# Substitutions in a minibinder against spore photoproduct lyase

A phenylalanine on a β-strand lies at the heart of this site on spore photoproduct lyase from Bacillales, with helices and charged loops around it. The starting design is a 94-residue minibinder.

Target: MKPFLPNLVYFEPGTSLFEERIEAAHKVARANYPLGFIVAPIYMHEGREEGYRELFERLYNVLKNTPLSNLSFELIQHRFTKPAKKVIQQRYPNTKPEMDGEKRKYKWGRYGIGKYVYQKDDAKVLEEMIKGYIYEYFPEVEMQYFT

Starting binder: EAIREFLKFLQQENLLDPIKKGEIFILFNPHSNRVYIIFFPPGAFVDDLSSEDSRDLFLLQLLDFFDDDDDDDDSVVVIVADNDGDLFIFFFDD

Folding the sequences together gives this model.
Amino acid sequence: MKPFLPNLVYFEPGTSLFEERIEAAHKVARANYPLGFIVAPIYMHEGREEGYRELFERLYNVLKNTPLSNLSFELIQHRFTKPAKKVIQQRYPNTKPEMDGEKRKYKWGRYGIGKYVYQKDDAKVLEEMIKGYIYEYFPEVEMQYFT
Amino acid sequence: EAIREFLKFLQQENLLDPIKKGEIFILFNPHSNRVYIIFFPPGAFVDDLSSEDSRDLFLLQLLDFFDDDDDDDDSVVVIVADNDGDLFIFFFDD
Repeated sequence: MKPFLPNLVYFEPGTSLFEERIEAAHKVARANYPLGFIVAPIYMHEGREEGYRELFERLYNVLKNTPLSNLSFELIQHRFTKPAKKVIQQRYPNTKPEMDGEKRKYKWGRYGIGKYVYQKDDAKVLEEMIKGYIYEYFPEVEMQYFT
Repeated sequence: EAIREFLKFLQQENLLDPIKKGEIFILFNPHSNRVYIIFFPPGAFVDDLSSEDSRDLFLLQLLDFFDDDDDDDDSVVVIVADNDGDLFIFFFDD
């Protein structure tokens, strides 16, 4: 058996949820809207390479026969504010994503609430990994952004 | 205007119901007409979350992204449903 990491097992979208999202993508494409996928949040965890590779492999397998021009990917690293962290920890004391501000880079937001994002080197590791999978499965993609 | 046409498209394609149930998450950029469908990557959240809790965590984290992003054409419409199925429309304008 090749299980995902424990976090992945608990949060992996069920097959029906993935199919619902793919059906929506097909409807969007048939209506001639330019299609984008948002993958969020992306975070550092053990086994991330296998999990994210599988996600893009599944996307490729269900989309390879669909004519998708002008496809884009928006990639969003895991981030948190102090208020969001407090609410999450209060409601879900066993939350698995790391939210230690001392391990993060502080980023000031436009509405006066700062956010904790990954340090530059960690964010670059995530970006290169994810973009590598996108280029492997979707080599014709013109637009992919990591933030 | 483009937002009105997009909302009509969602209704015509029966996409409002999956949005209300929290089964899909869709963003729309009214300037580029681009439609985004969101995939949560593996290992993102805790294991005992309901779809309601997953939507709340998504809103808490993803909305912060649009707060500090000032890239080109940053106007985004986020369409989500609360637990009663009422739709909220958020406009993010740069």

All structures and binding changes here come from computation, and none was measured in the lab.

The binder's second strand pairs with the target's strand from Gly36 to Ala40, placing binder Ile37 and Phe39 against target Phe37. The binder's first helix covers target Lys27, Val28 and Tyr33, while its third helix and the following acidic loop reach toward target Arg91, Lys115 and Arg79. Each mutant is built on, and compared with, the best design so far. Substitutions always refer to the binder.

## Glu13Asp/Phe40Lys

This mutant is expected to reduce affinity. The shorter Asp13 keeps a backbone hydrogen bond to target Lys27 but stops packing against it. Lys40, like the phenylalanine, only grazes target Arg21 and Ala40, and the following binder loop loses its hydrogen bonds to target Tyr43. Either substitution could be responsible.

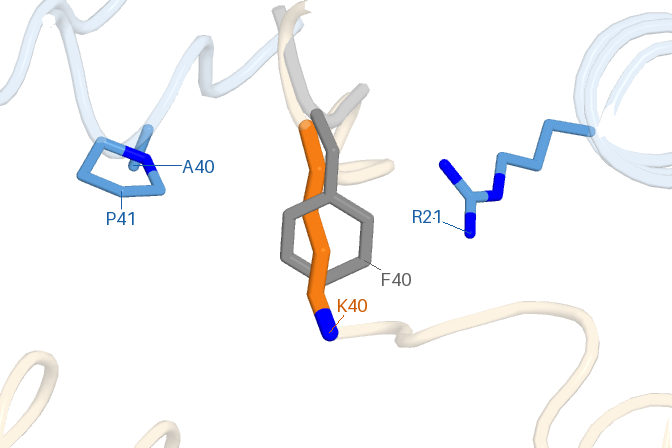
Phe40Lys near target Arg21, Ala40 and Pro41, with the old side chain gray, the new one orange and target residues blue, as in all close-ups. These views use one predicted model apiece and draw its polar contacts as dashes; some don't hold up in repeat predictions, and the text doesn't count them.

## Ile37Val/Gln61Phe

Predicted affinity stays about level. Valine preserves the strand pairing and contacts with target Arg21, Ala25 and Phe37, but falls short of Ala24 and Leu35. Phe61 packs against target Ala40, Pro41 and Ile76, where glutamine made little contact. The loss and gain may cancel, or both may be minor.

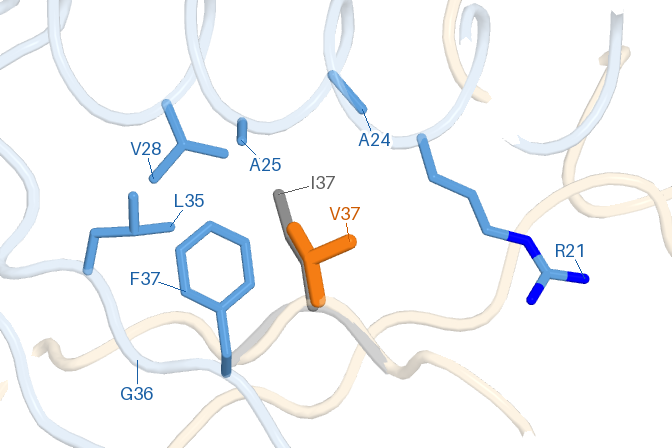
Ile37Val among target Arg21, Ala24, Ala25, Leu35 and Phe37.

## Glu5Lys/Phe39Tyr

The pair is computed to be unfavorable. Binder position 5 hardly reaches target Tyr33 with either charge. Phe39 sits among target Phe18, Arg21, Phe37 and Leu59; tyrosine gives up the last two and picks up Leu55. A hydroxyl is costly to bury without a partner, which makes Tyr39 the likelier cause.

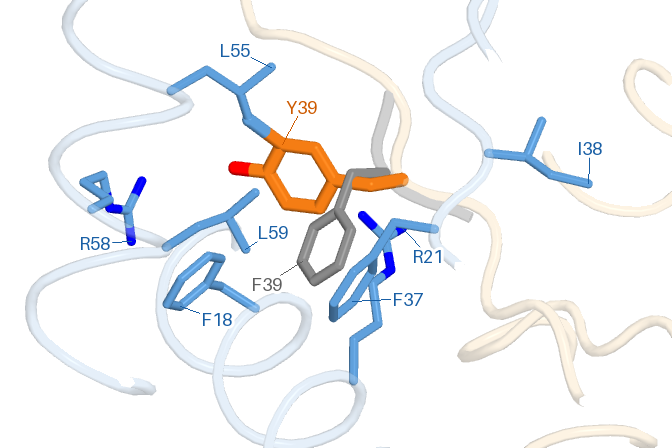
Phe39Tyr among target Phe18, Arg21, Phe37, Leu55 and Leu59.

## Tyr36Asn/Gln61Glu

Little change in affinity is expected. Asn36 still lies against target Gly36 and Ile38, although it cannot reach Glu74 as tyrosine did. Glu61 remains as peripheral as glutamine. The aromatic ring at binder position 36 appears dispensable.

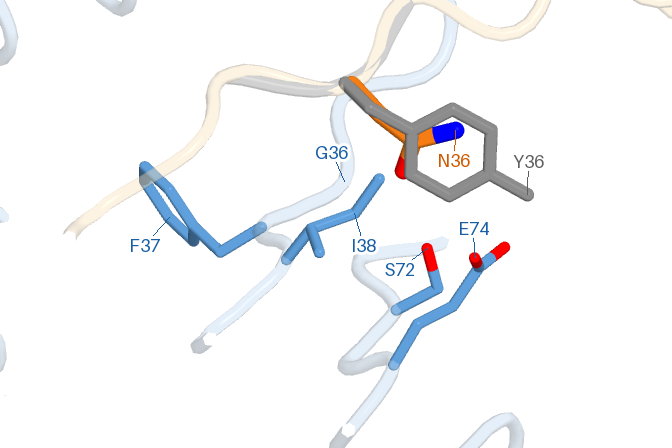
Tyr36Asn beside target Gly36, Ile38 and Glu74.

## Gly43Ala/Val46Gly

These substitutions are computed to be roughly neutral. Ala43 loses glycine's backbone hydrogen bond to target Tyr43, and Gly46 gives up valine's packing on target Tyr92 and Thr95. That suggests these loop contacts contribute little.

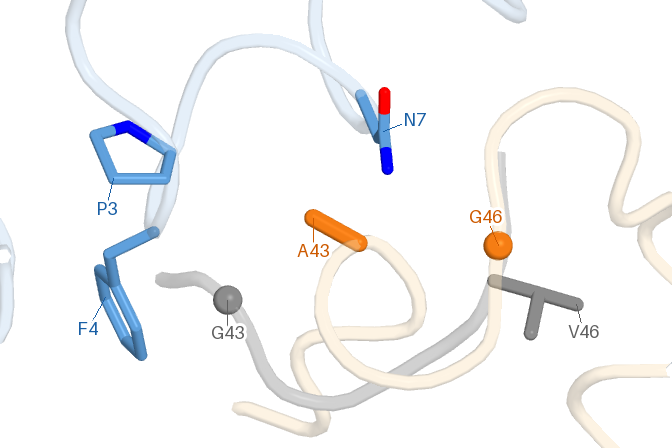
Gly43Ala/Val46Gly near target Pro3, Phe4 and Asn7, with the old binder overlaid on the new pose.

## Leu49Asp/Asp93Pro

Here too, modelled affinity is essentially unchanged. Leu49 packs on target Phe11 and Tyr92, whereas aspartate finds no stable partner. Pro93 loses a backbone hydrogen bond to target Arg110. Binder Asp56 and Gln61 gain contacts with target Tyr92 and Ile88, respectively, which may compensate.

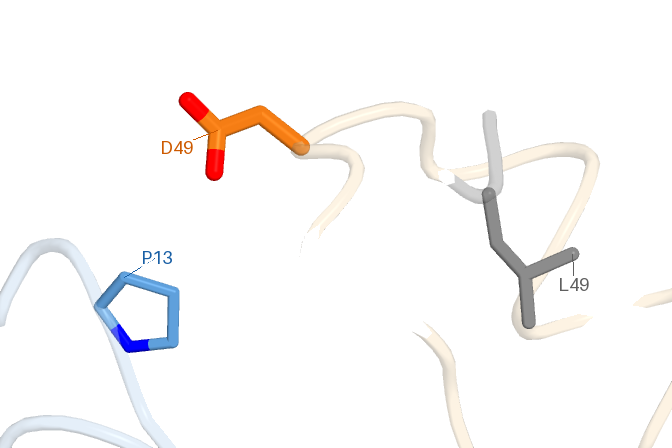
Leu49Asp near target Pro13, with the old binder overlaid on the new pose.

## Ile38Leu/Asp67Thr

The computed effect is neutral. Leucine packs on target Ile38 just as isoleucine does. Thr67 trades aspartate's contacts with target Tyr111 for a backbone hydrogen bond to Arg110, and hydrogen-bonds to Lys115, plausibly an even exchange.

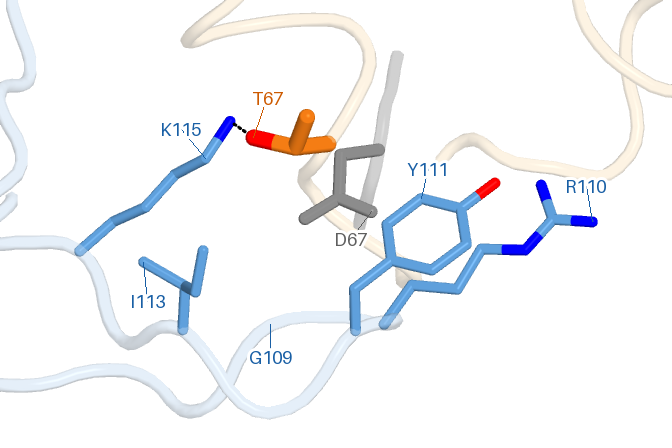
Asp67Thr beside target Arg110, Tyr111 and Lys115.

## Phe40Tyr/Pro41Asp

This mutant is expected to enhance affinity and becomes the best design so far. Tyr40 settles against target Pro41, which phenylalanine only brushed. Binder Pro41 packed on target Val39, Ala40, Pro41 and Tyr52; its replacement, Asp41, contacts Leu5 and Tyr43, forms a salt bridge with Arg48 and makes a backbone hydrogen bond with Ala40.

Proline has no amide hydrogen to donate, so replacing it may let the strand pairing extend. The two substitutions are not tested separately, and both are carried forward.

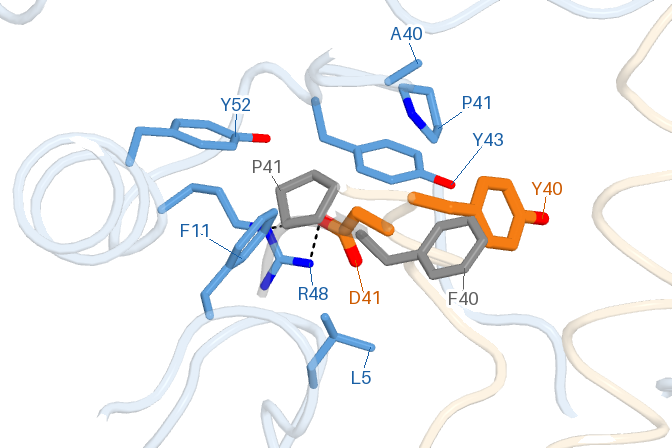
Phe40Tyr/Pro41Asp near target Ala40, Pro41, Tyr43 and Arg48, with the old binder overlaid on the new pose.

## Asp47Gly/Ser54Gln

No real shift in affinity is predicted. Gly47 removes the salt bridge that aspartate now makes with target Lys96. Serine at binder position 54 has no lasting contact, and glutamine only skims target Phe11, Leu17 and Arg21. The lost charge pair is probably exposed enough to matter little.

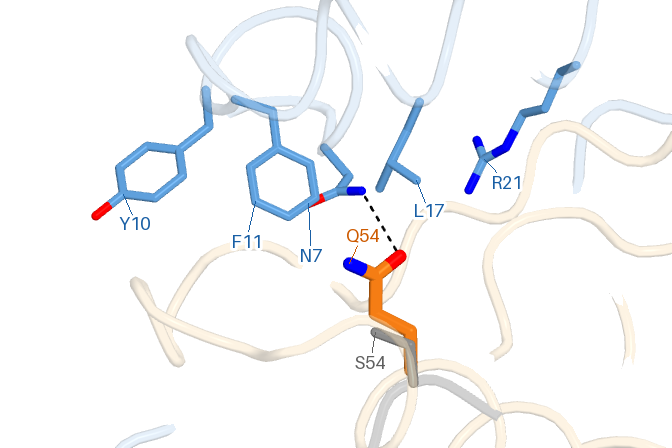
Ser54Gln near target Phe11, Leu17 and Arg21.

## Arg34Ile/Ser54Arg

The mutant is computed to be neither favorable nor unfavorable. Binder Arg34 hydrogen-bonds to target Ser72 and the backbone of Leu35 and Asn70, while isoleucine keeps only the packing on Pro34. Arg54 brings a positive charge near target Arg21. Both changes look harmful, so the contacts do not explain the result.

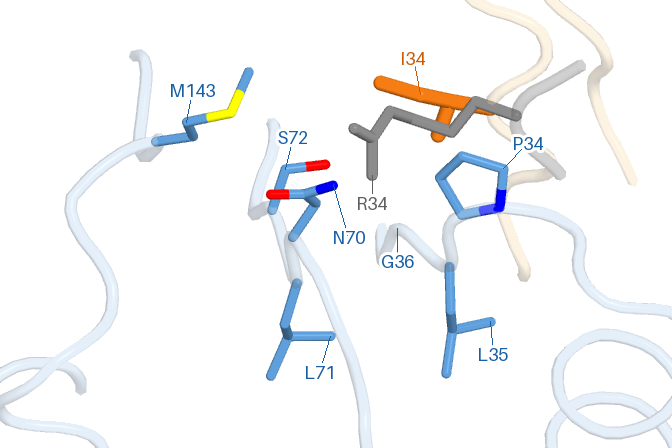
Arg34Ile beside target Pro34, Leu35, Asn70 and Ser72.

## Asn33Lys/Val46Trp

Affinity is expected to hold about steady. Lys33 loosens asparagine's contact with target Tyr33. Val46 has no stable partner in the current pose, and tryptophan reaches target Tyr92, Thr95 and the Asn94 backbone. Binder Asp41 meanwhile loses its salt bridge with target Arg48. As with glycine at position 46, a large size change brings no net gain.

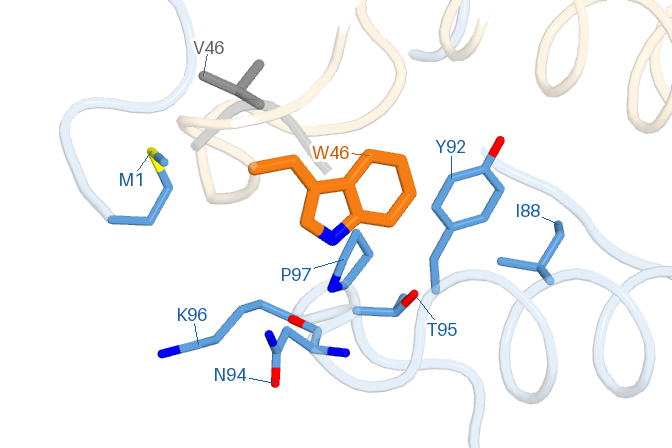
Val46Trp beside target Tyr92, Asn94 and Thr95.

## Phe25Trp/Ile37Tyr

This combination is expected to reduce affinity. Tyr37 keeps the strand pairing and hydrogen-bonds to the backbone of target Arg21, but loses isoleucine's packing on Arg21, Ala24 and Ala25. Trp25 loses phenylalanine's faint contact with target Arg21. Tyrosine may be too bulky for the space beside the target helix, though the tryptophan could also disturb the binder.

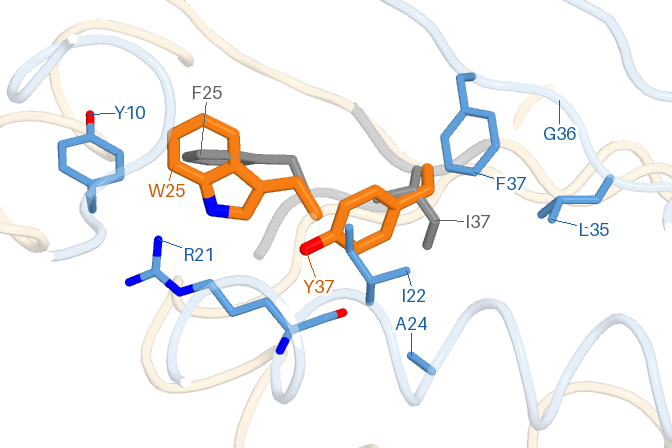
Phe25Trp/Ile37Tyr near target Arg21, Ala24 and Phe37.

## Pro18Leu/Asp69Arg

The substitutions are computed to be favorable, and both join the best design so far. Asp69 merely grazed target Arg110, whereas Arg69 packs against target Glu74 and forms a salt bridge with it. Binder Asp67 also gains a salt bridge with target Lys115.

Leu18 makes only glancing contact with target Glu20, where proline made none. The new charge pairing is the more visible explanation, but removing a proline from the binder's second helix could help too.

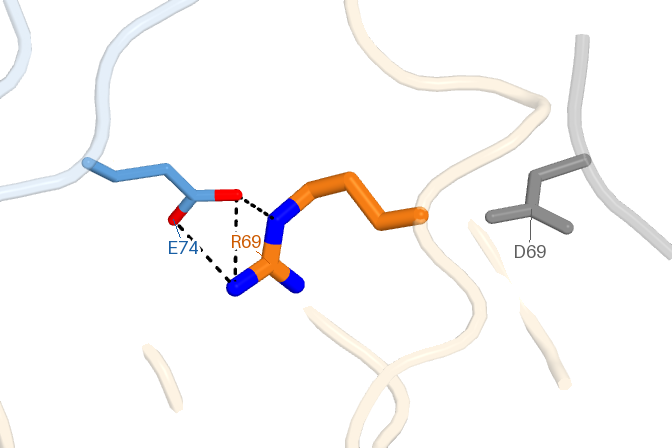
Asp69Arg beside target Glu74, with the old binder overlaid on the new pose.

## Phe39Leu/Asp71Val

A reduction in affinity is expected. Leu39 retains target Arg21, Phe37 and Leu59 and adds Val39, but loses Leu8, Phe18, Leu55 and the backbone hydrogen bond with Ala40. Val71 packs on target Tyr145, where aspartate had no steady partner, without rescuing the mutant. Together with the tyrosine result, this suggests that the pocket prefers a full-sized, nonpolar ring.

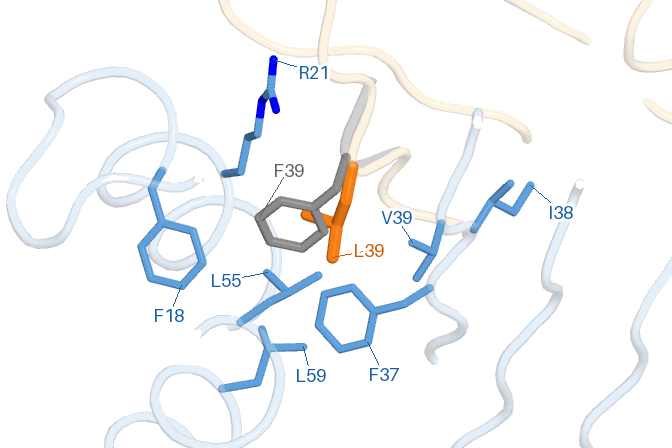
Phe39Leu among target Phe18, Arg21, Phe37, Leu55 and Leu59.

## Glu23Leu/Phe25Tyr

Computed affinity scarcely moves. Leu23 removes a negative charge next to target Glu20, but also gives up the packing on that residue. Tyr25 stays as marginal to target Arg21 as phenylalanine. The repulsion may be weak to begin with, or its relief offset by the lost contact.

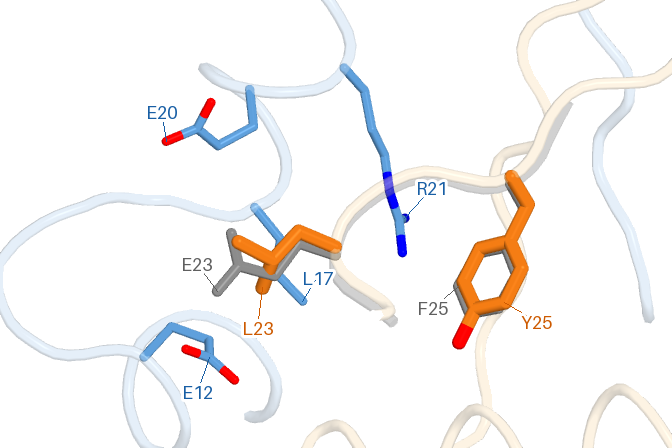
Glu23Leu/Phe25Tyr near target Leu17, Glu20 and Arg21.

## Ile37Phe/Asp56Asn

This mutant is computed to be unfavorable. Phe37 on the binder reaches target Val28 and Leu35 but leaves Arg21, and neighboring binder Phe39 loses target Phe18. Asn56 gives up aspartate's salt bridge with target Arg91 and its hydrogen bond to Tyr92. Crowding by the ring would fit the Ile37Tyr result, but the lost charge is also a credible cause.

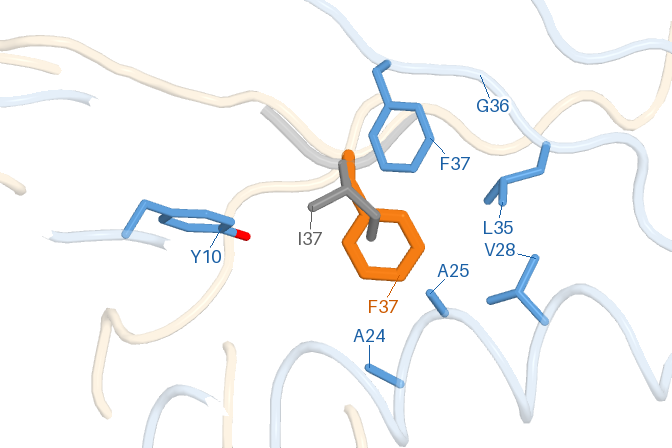
Ile37Phe among target Ala24, Ala25, Val28, Leu35 and Phe37.

## The resulting design

The overall best carries Pro18Leu/Phe40Tyr/Pro41Asp/Asp69Arg. It is expected to enhance affinity greatly over the starting design, and its interface is predicted with confidence.

Final binder: EAIREFLKFLQQENLLDLIKKGEIFILFNPHSNRVYIIFYDPGAFVDDLSSEDSRDLFLLQLLDFFDDRDDDDDSVVVIVADNDGDLFIFFFDD

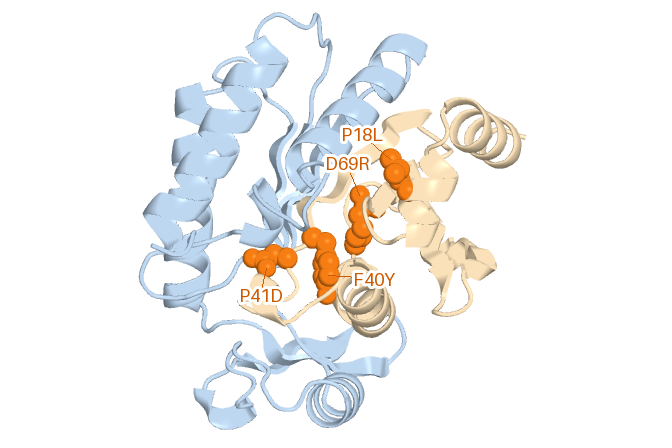
The whole final complex, with the target pale blue, the binder pale orange and side chains that differ from the start as orange spheres.

## What this target wants from a binder

The predictions favor a binder strand paired with target Gly36 through Ala40. Because every mutant changes two residues, the preferences at individual positions are inferences.

Binder position 39 appears to need phenylalanine, filling the pocket formed by target Leu8, Phe18, Arg21, Phe37, Leu55 and Leu59. Position 37 suits a compact, branched side chain, isoleucine or valine, against target Arg21, Ala25 and Phe37. At the strand's end, Tyr40 with Asp41 is favored. Asp41 keeps its backbone bond to target Ala40 in the final model but not its salt bridge to Arg48, so the backbone may matter more.

Around this core, the favored design matches charges locally: binder Arg69, introduced with Leu18, meets target Glu74, binder Asp56 meets Arg91, and binder Asp67 and Asp68 face the basic patch of Arg79, Lys107 and Lys115. Binder Phe6, Phe9 and Val35 pack around target Tyr33, though their importance is untested.

The predictions argue against aromatics at binder position 37 and tyrosine or leucine at 39, and advise caution with Glu13Asp/Phe40Lys and Asp56Asn. Binder positions 34, 36, 43, 46, 47, 49, 54 and 61 seem tolerant, and the substitutions tried there bring no net predicted gain.